Design review of an antibody Fv against the Pasteurella multocida S24 family peptidase

A tyrosine set in a leucine-rich strand marks this site on the S24 family peptidase from Pasteurella multocida. All structures and binding changes described here were predicted by computer, and none was measured in the lab.

Target sequence: NGEEDGGYFHIASDMLPHDIDTANLLAYLHLGDSMNPLFQDNDVLLINKLDKEIKMDFPFLLEFSGYSGVKKVSRNDFSNEYIIHSENKDFLPIYKPQNEVTIIGRVIWCSRFI

Starting Fv: VH: QVQLKESGPGLVAPSQSLSITCTVSGLSVTNLVINWVRQPPGKGLEWLGMIGQEGIKRYNSTLKSRLSISKDNSKSQIFLKMNSLQTIDDARYYCVRLEQLILAFAYWGQGTLVTVSA VL: QAVVTQESALTTSPGETVTLTCRSSTGAGALFPRLNWVQEKPDHLFTGLIGAINLRVPGVPARFSGSLIGDKAALTITGAQTEDEAIYFCALLYRRSWVFGGGTKLTVL

The predicted pose of the binder on its target:
């Protein structure tokens, strides 16, 4: 009857997909369970490359030696470190000097098959 | 420049196993998402499976019982094993790097032709 | 489960704009951002063009663009060139699997 398959939905952090300027976005395939239940295996996440300011434990796509992926990040300016941690508490936090971590951008939208 | 190259046996007897190695040069495979795709002669593309960071694996559900994907990070190699080959498995087999940041099958190897014959 | 459908063949001329389409049996909601485009040139030369509907792979000419049009994903070549003669596949990430369309053979005369 022309209706869409209802097997997909989208979870956005702060905007709808049709309002997004795609010139500054990445579409990242999230794998694994380290961000459960916030982001689940096989979610596709939109990343705003222009938003790299660390605030209030927001999820970011980031890189450091041996790792590339999405984590929550907070900072300790006294020690000049990032605290890199997972939504899934079975995964331990990682502490890295801020200059050893590349923040790629903030996760602003999630697409998930249910 | 990053390059992918498949190496396989060429000919395989019916009911035997296929082993293909994908060698990645110019980049560590530890955090790469590598897919296997095949193209039977004169036909379209069929996704076989993938291996990603932390060894996370996915397989085409219709072929899952016959497939195994693995990797060796120290050698920058990804391996495809397929059991119980029949002539319907004739194809050119490719390893393909998914560019995970844009969800694209961006970089393909040249492929290796596999023929199943007695 | 999912069936991904493309035109079997299209013909265009150098300098023309041509649009290839890709539709999923699972509906338009499944396409964004899970569909990408791949080009096959003679002697089995595959290259990725576009990911996540409209994100161009680095090095791909700007004449290639991706979009959603109605219930379909679209690959548009603005100002087609003779070297664009190729087979074009779309691929959809559906659940945990990739599903390719049957491919569109583009002829540039």
């Amino acid at each position: 009857n022309g209706e869409e398959d209802g097997g997909y939905f989208h979870i956005a952090s702060d905007m709808l997909p049709h309002d997004i300027d795609t010139a500054n976005l990445l579409a990242y395939l999230h794998l694994g369970d380290s961000m459960n239940p916030l982001f689940q295996d096989n979610d596709v996440l939109l990343i705003n490359k222009l938003d790299k300011e660390i605030k209030m434990d927001f999820p970011f796509l980031l890189e450091f030696s041996g790792y590339s992926g999405v984590k929550k990040v907070s900072r300790n300016d006294f020690s000049n470190e990032y605290i890199i941690h997972s939504e899934n508490k079975d995964f331990l936090p990682i502490y890295k000097p801020q200059n050893e971590v590349t923040i790629i951008g903030r996760v602003i939208w999630c697409s998930r098959f249910i | 420049q990053v390059q992918l190259k498949e190496s396989g046996p060429g000919l395989v007897a019916p009911s035997q196993s296929l082993s293909i190695t994908c060698t990645v040069s110019g980049l560590s495979v530890t955090n790469l998402v590598i897919n296997w795709v095949r193209q039977p002669p004169g036909k379209g593309l069929e996704w076989l499976g993938m291996i990603g960071q932390e060894g996370i694996k996915r397989y085409n559900s219709t072929l899952k019982s016959r497939l195994s994907i693995s990797k060796d990070n120290s050698k920058s190699q990804i391996f495809l094993k397929m059991n119980s080959l029949q002539t319907i498995d004739d194809a050119r087999y490719y390893c393909v790097r998914l560019e995970q940041l844009i969800l694209a099958f961006a970089y393909w190897g040249q492929g290796t032709l596999v023929t199943v014959s007695a | 489960q999912a069936v991904v459908t493309q035109e079997s063949a299209l013909t265009t001329s150098p300098g023309e704009t041509v649009t290839l389409t890709c539709r999923s049996s699972t509906g338009a909601g499944a396409l964004f951002p899970r569909l990408n485009w791949v080009q096959e040139k003679p002697d089995h030369l595959f290259t990725g063009l576009i990911g996540a509907i409209n994100l161009r792979v680095p090095g791909v000419p700007a004449r290639f663009s991706g979009s959603l049009i109605g219930d379909k994903a679209a690959l548009t070549i603005t100002g087609a060139q003779t070297e664009d003669e190729a087979i074009y596949f779309c691929a959809l990430l559906y659940r945990r699997s990739w599903v390719f369309g049957g491919g569109t053979k583009l002829t540039v005369l």

Numbering is sequential along each chain, and antibody residues are labelled heavy or light. At the start, CDR-H3 lay along target Leu26 to Leu29, including that tyrosine, Tyr28. The light chain covered target Val44, Leu46 and Phe113, while heavy Arg58 and light Arg96 formed salt bridges with target Asp41. Each trial was compared with the parent, the best design up to that point.

1. Light Pro33Leu + Ile53Leu changed a CDR-L1 proline that touched target Val44, Trp109 and Ser111, and a CDR-L2 isoleucine with no lasting contact. With both mutations made, binding was predicted to be better, and this design became the parent. Light Leu33 met target Leu46, and light Leu53 reached target Leu25, Leu26, Ala27 and Leu46, although light Leu55 lost target Leu26. Fuller coverage of this hydrophobic patch probably helped, but neither mutation was tested alone.

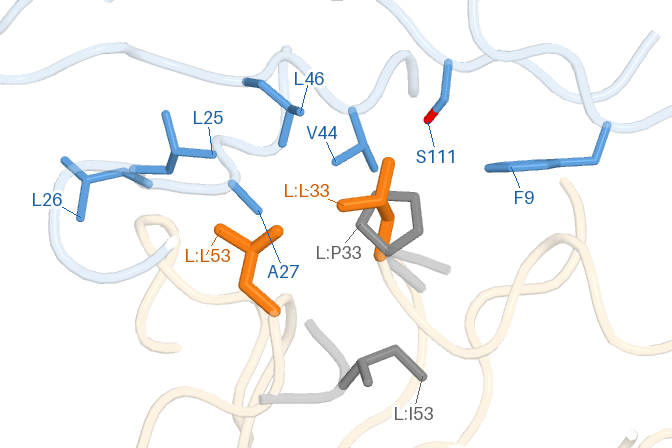
Light Pro33Leu + Ile53Leu are shown with old side chains in gray, new ones in orange, and target residues including Leu25, Val44 and Leu46 in blue. These views use one predicted model apiece and draw its polar contacts as dashes; a bond that most other predictions lack is treated as absent in the text.

2. Heavy Gly52Leu + light Leu33Ser altered a CDR-H2 glycine that grazed target Leu31 and the leucine resting against target Leu46. Our model estimated that the pair greatly diminished binding, so the parent stayed. Heavy Leu52 pressed against target Leu31, light Ser33 made only glancing contacts, and the pose shifted, costing heavy Gln53 its hydrogen bond to target Tyr28. Added bulk, the loss of hydrophobic contact, or both could have been responsible.

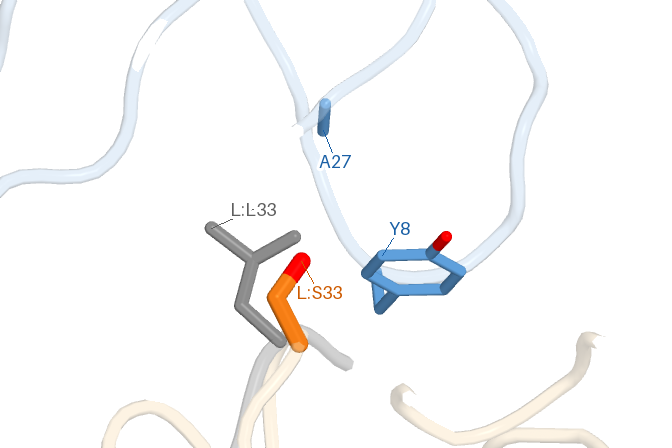
Light Leu33Ser is shown near target Tyr8 and Ala27, with the old binder laid onto the new pose.

3. Light Gly29Glu put an acid at a CDR-L1 position with no consistent target contact. For this mutation, predicted binding was essentially unaffected, and the parent was kept. The glutamate found no steady partner either, which likely explained the result.

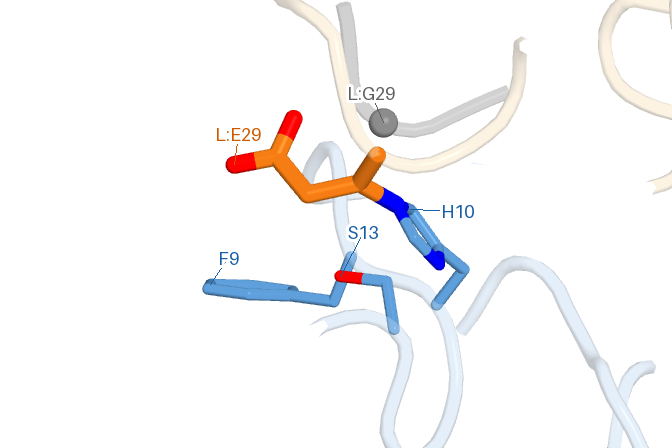
Light Gly29Glu is shown with target Phe9, His10 and Ser13.

4. Heavy Ile56Phe enlarged a CDR-H2 residue lying against target loop residues Leu31 and Gly32. With phenylalanine there, binding was expected to be comparable, and the parent stood. The ring kept both contacts and reached target Asp41, a charged residue that presumably offered it little.

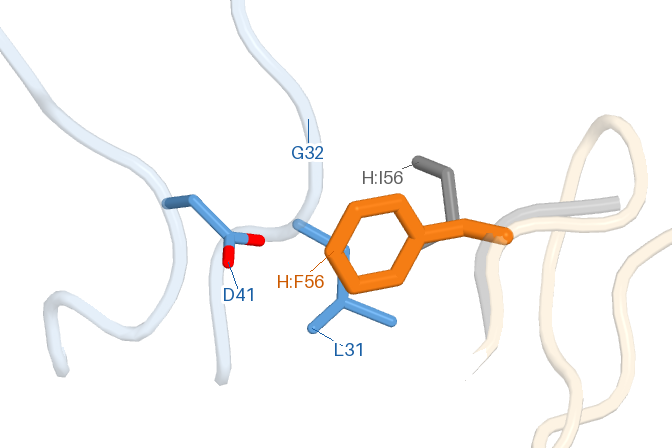
Heavy Ile56Phe is shown with target Leu31, Gly32 and Asp41.

5. Heavy Ile56Ala shortened the same side chain beside target Leu31 and Gly32. Our model estimated little change in binding, so isoleucine stayed. Alanine held target Leu31 but lost Gly32, suggesting that bulk mattered little here.

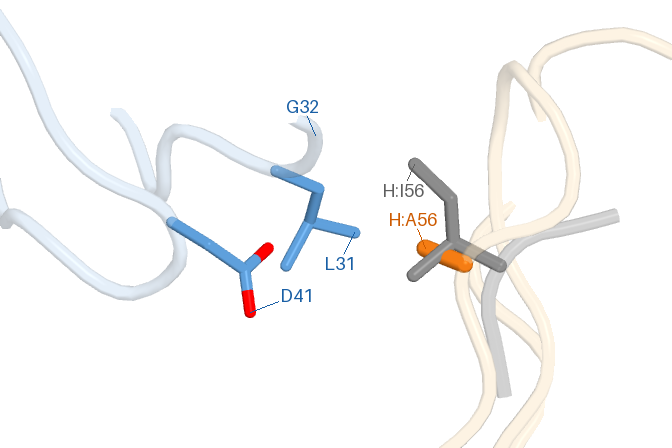
Heavy Ile56Ala is shown with target Leu31, Gly32 and Asp41.

6. Light Ala30Tyr + Arg34Phe + Ala52Val spanned CDR-L1 and CDR-L2. Light Ala30 had touched target Phe113, and light Ala52 had brushed target Ala27. Light Arg34 had hydrogen-bonded to the backbone of target Asn42 and Ser111 while lying against Val44 and Phe113. Here predicted binding suffered badly, and the set was dropped. Light Tyr30 hydrogen-bonded to target His10 and light Val52 remained marginal, while light Phe34 kept only target Val44. CDR-H3 also lost contacts with target Tyr28 and Leu29. A phenyl ring cannot replace arginine's hydrogen bonds, making that mutation the likeliest cause, though it was not isolated.

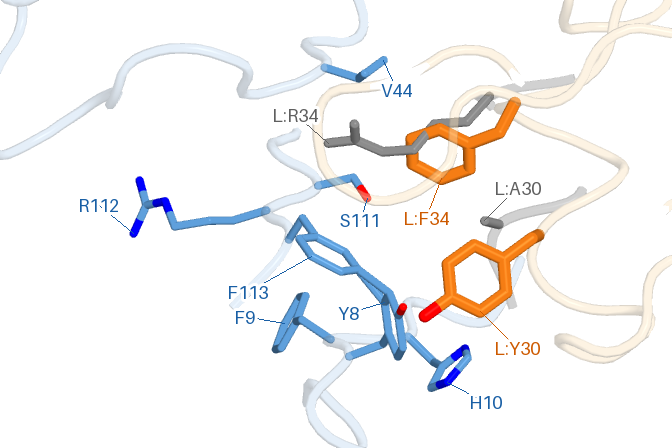
Light Arg34Phe + Ala30Tyr are shown with target residues including His10, Val44, Ser111 and Phe113.

7. Heavy Leu101Pro changed a CDR-H3 residue that touched target Leu26 and Tyr28 and shared a backbone hydrogen bond with Ala27. With proline in place, binding was predicted to be better, and the mutation was carried forward. Proline kept those interactions and added target Leu61, although neighbouring heavy Gln100 and Ile102 lost hydrogen bonds to the strand. Its ring may have fitted this hydrophobic spot more closely or stiffened the loop.

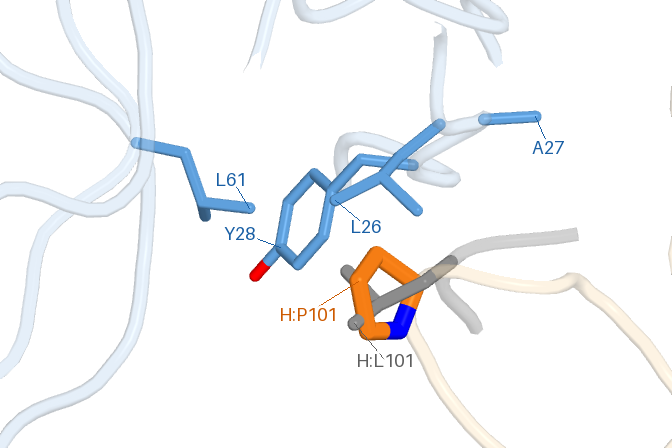
Heavy Leu101Pro is shown with target Leu26, Ala27, Tyr28 and Leu61.

8. Heavy Thr30Glu + Gln53Arg changed a CDR-H1 residue that skimmed target Gly66 and a CDR-H2 residue loosely adjoining target Tyr28 and Tyr67 to Gly69. Our model estimated that binding hardly changed, and the parent remained. Heavy Arg53 settled against target Tyr67, heavy Glu30 stayed peripheral, and heavy Asn31 gained a hydrogen bond to the backbone of target Gly66. Extra contact along this edge apparently counted for little.

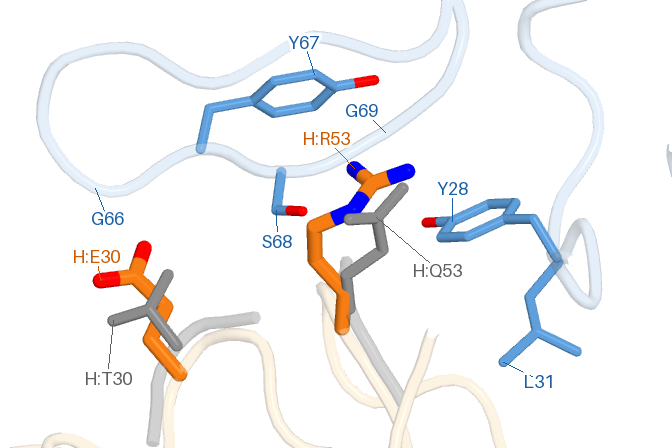
Heavy Gln53Arg + Thr30Glu are shown with target residues including Tyr28, Gly66 and Tyr67.

9. Light Gly29Glu was tried on the current parent, where the glycine now grazed target Asp14. On this background, predicted binding suffered, and glycine was retained. The glutamate lay against target His10. Unlike in trial 3, the loop may have been close enough for target Asp14 to repel an acid, but the contacts did not establish this.

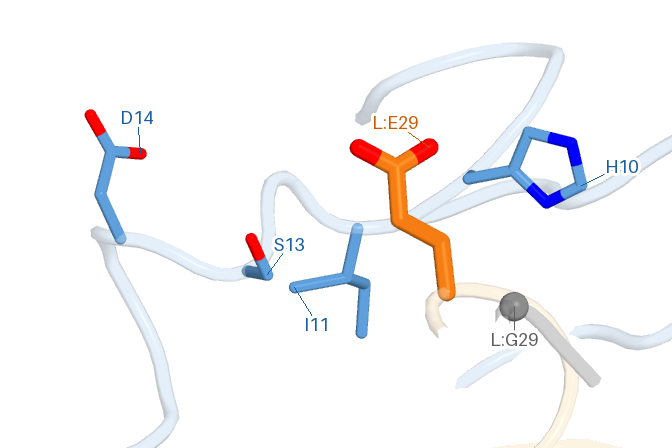
Light Gly29Glu is shown with target His10, Ile11, Ser13 and Asp14.

10. Heavy Arg58Tyr + Gln100Ile replaced the CDR-H2 salt bridge partner of target Asp41 and a CDR-H3 glutamine that touched target Tyr28 and Leu29, hydrogen-bonding to the latter's backbone. With both made, binding was expected to be comparable, and neither was kept. Heavy Tyr58 met target Leu31 and hydrogen-bonded to Asp41 and Asn42, while heavy Ile100 held only target Tyr28. Gains and losses may have cancelled.

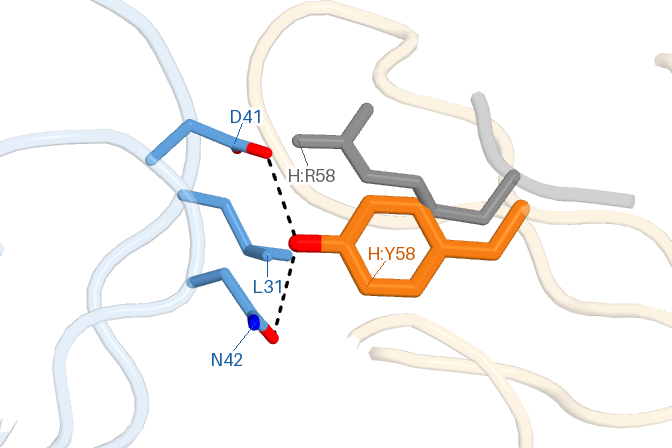
Heavy Arg58Tyr is shown with target Leu31, Asp41 and Asn42.

11. Heavy Ile56Val trimmed the side chain covering target Leu31 and Gly32. Our model estimated no real change in binding, leaving the parent in place. Valine kept only target Leu31, while heavy Val33 also reached that leucine and heavy Glu54 hydrogen-bonded to target Ser34. The position again seemed permissive.

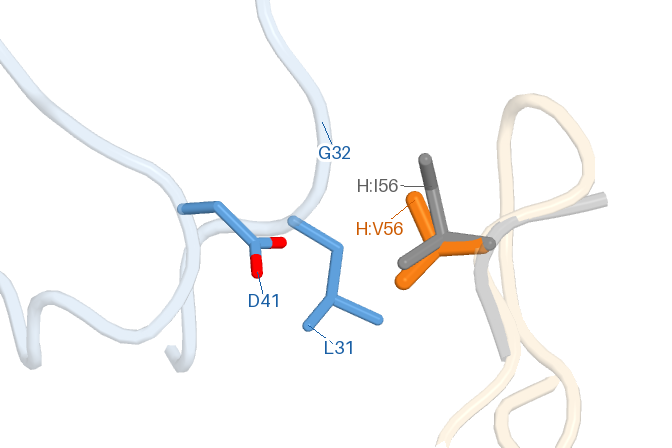
Heavy Ile56Val is shown with target Leu31, Gly32 and Asp41.

12. Heavy Ile56His + Pro101Val changed the contact with target Leu31 and Gly32 and the proline against target Leu26, Tyr28 and Leu61. For this pair, computed binding was about the same, and the parent stayed. Heavy His56 preserved its contacts. Heavy Val101 lost target Tyr28 and Leu61, but heavy Gln100 and Ile102 recovered their hydrogen bonds to the strand, perhaps in compensation.

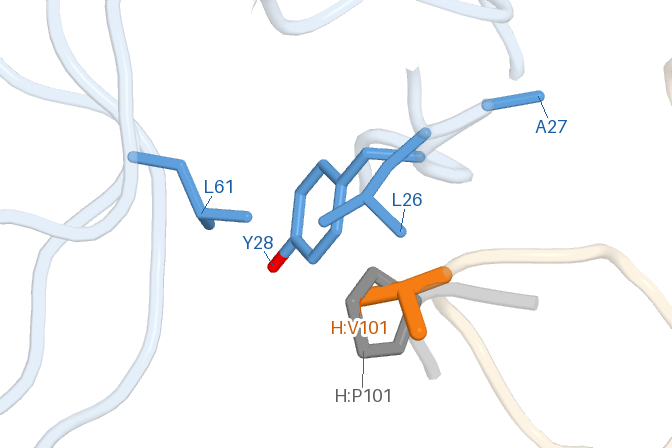
Heavy Pro101Val is shown with target Leu26, Ala27, Tyr28 and Leu61.

13. Heavy Asn31Leu + Pro101Arg + Leu103Gly replaced that same proline, a CDR-H1 asparagine against target Tyr67 and Ser68, and a CDR-H3 leucine against target Leu29 and Val44. With all three made, binding was predicted to be comparable, and none was adopted. Heavy Leu31 touched target Gly66 and Tyr67. Heavy Arg101 kept target Leu26 and Leu61 and formed a salt bridge with Glu63, whereas heavy Gly103 merely brushed target Ala27. The charge pair may have offset the lost hydrophobic contact.

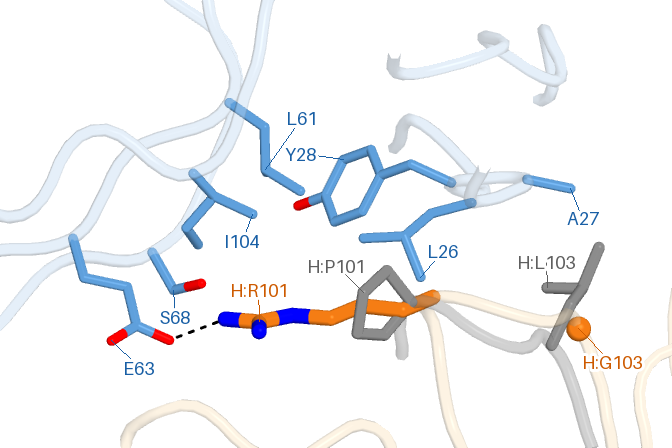
Heavy Pro101Arg + Leu103Gly are shown with target residues including Leu26, Ala27, Leu61 and Glu63.

14. Heavy Gly52Ala + heavy Leu98Tyr + light Tyr94Ile changed residues that respectively grazed target Leu31, grazed target Leu29 and rested on target Phe113. Our model estimated that binding stayed much the same, so the parent held. Heavy Ala52 remained marginal, and heavy Tyr98 in CDR-H3 engaged target Leu29. Light Ile94 in CDR-L3 lost its contact, and heavy Pro101 lost its backbone bond to target Ala27. This was plausibly another even trade.

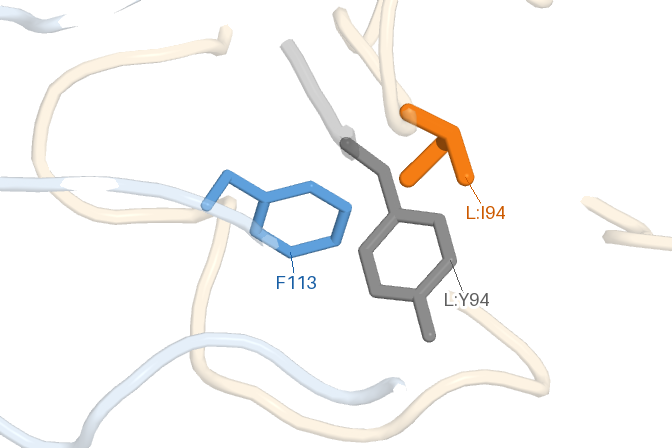
Light Tyr94Ile is shown with target Phe113.

15. Heavy Thr30Glu + heavy Leu103Ile + light Phe32Trp altered the threonine near target Gly66, the leucine on target Leu29 and Val44, and a CDR-L1 ring on target Leu16 and Thr22. For this combination, predicted binding improved, and it became the parent. Heavy Ile103 added target Ala27 and Tyr28, and heavy Ile102 regained its backbone bond to target Ala27. Heavy Glu30 stayed peripheral, light Trp32 touched only target Leu16, and light Leu53 lost target Leu26. The strand-favoring, beta-branched isoleucine offered a plausible explanation, but its share was not isolated.

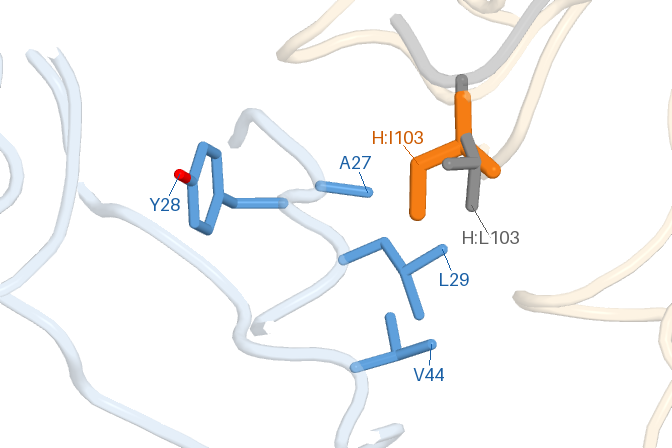
Heavy Leu103Ile is shown with target Ala27, Tyr28, Leu29 and Val44.

16. Heavy Ile56Gly + heavy Leu98Tyr + light Leu93Lys changed the isoleucine on target Leu31 and Gly32, a leucine just reaching target Leu29, and a CDR-L3 leucine resting against that same residue. Our model estimated that binding was greatly diminished, and the set was discarded. No reliable pose emerged, so new contacts could not be read. A lysine charge beside target Leu29 was a reasonable suspect, although glycine's flexibility or crowding by tyrosine could have contributed.

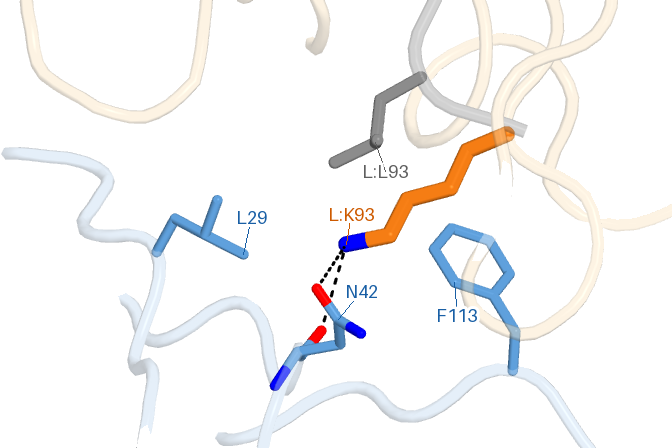
Light Leu93Lys is shown with target Leu29, Asn42 and Phe113.

The best design came from trial 15 and carried heavy Thr30Glu + Leu101Pro + Leu103Ile and light Phe32Trp + Pro33Leu + Ile53Leu. It was predicted to bind far better than the start, with a confidently modelled interface.

Final Fv: VH: QVQLKESGPGLVAPSQSLSITCTVSGLSVENLVINWVRQPPGKGLEWLGMIGQEGIKRYNSTLKSRLSISKDNSKSQIFLKMNSLQTIDDARYYCVRLEQPIIAFAYWGQGTLVTVSA VL: QAVVTQESALTTSPGETVTLTCRSSTGAGALWLRLNWVQEKPDHLFTGLIGALNLRVPGVPARFSGSLIGDKAALTITGAQTEDEAIYFCALLYRRSWVFGGGTKLTVL

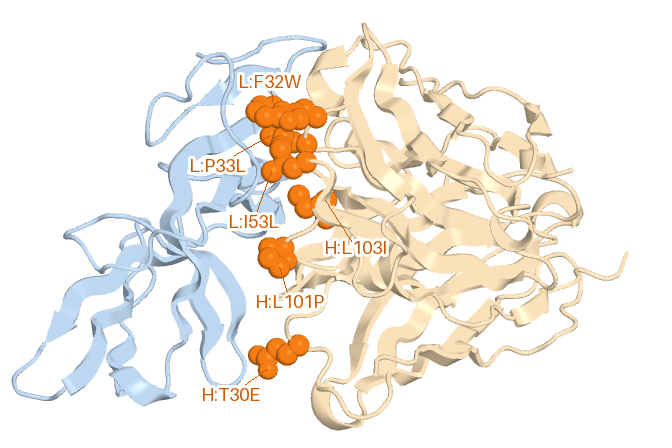
The whole final complex is shown with the target in pale blue, the binder in pale orange, and side chains that differ from the start as orange spheres.

The predictions favored hydrophobic coverage of target Leu25 to Leu29, Val44 and Leu46, supported by backbone hydrogen bonds from CDR-H3 to target Ala27. The preferred residues were proline at heavy 101, isoleucine at heavy 103, and leucines at light 33 and 53, although only the proline's benefit was isolated. Around this core, the favored designs kept light Arg34 bonded to the target backbone, arginines beside target Asp41, and aromatic residues at light 32 and 94. Heavy 56 accepted varied side chains without gain.

The predictions argued against glutamate at light 29 when it lay near target Asp14. Less certainly, since these came in combinations, they disfavored serine at light 33, phenylalanine at light 34, lysine at light 93 and leucine at heavy 52.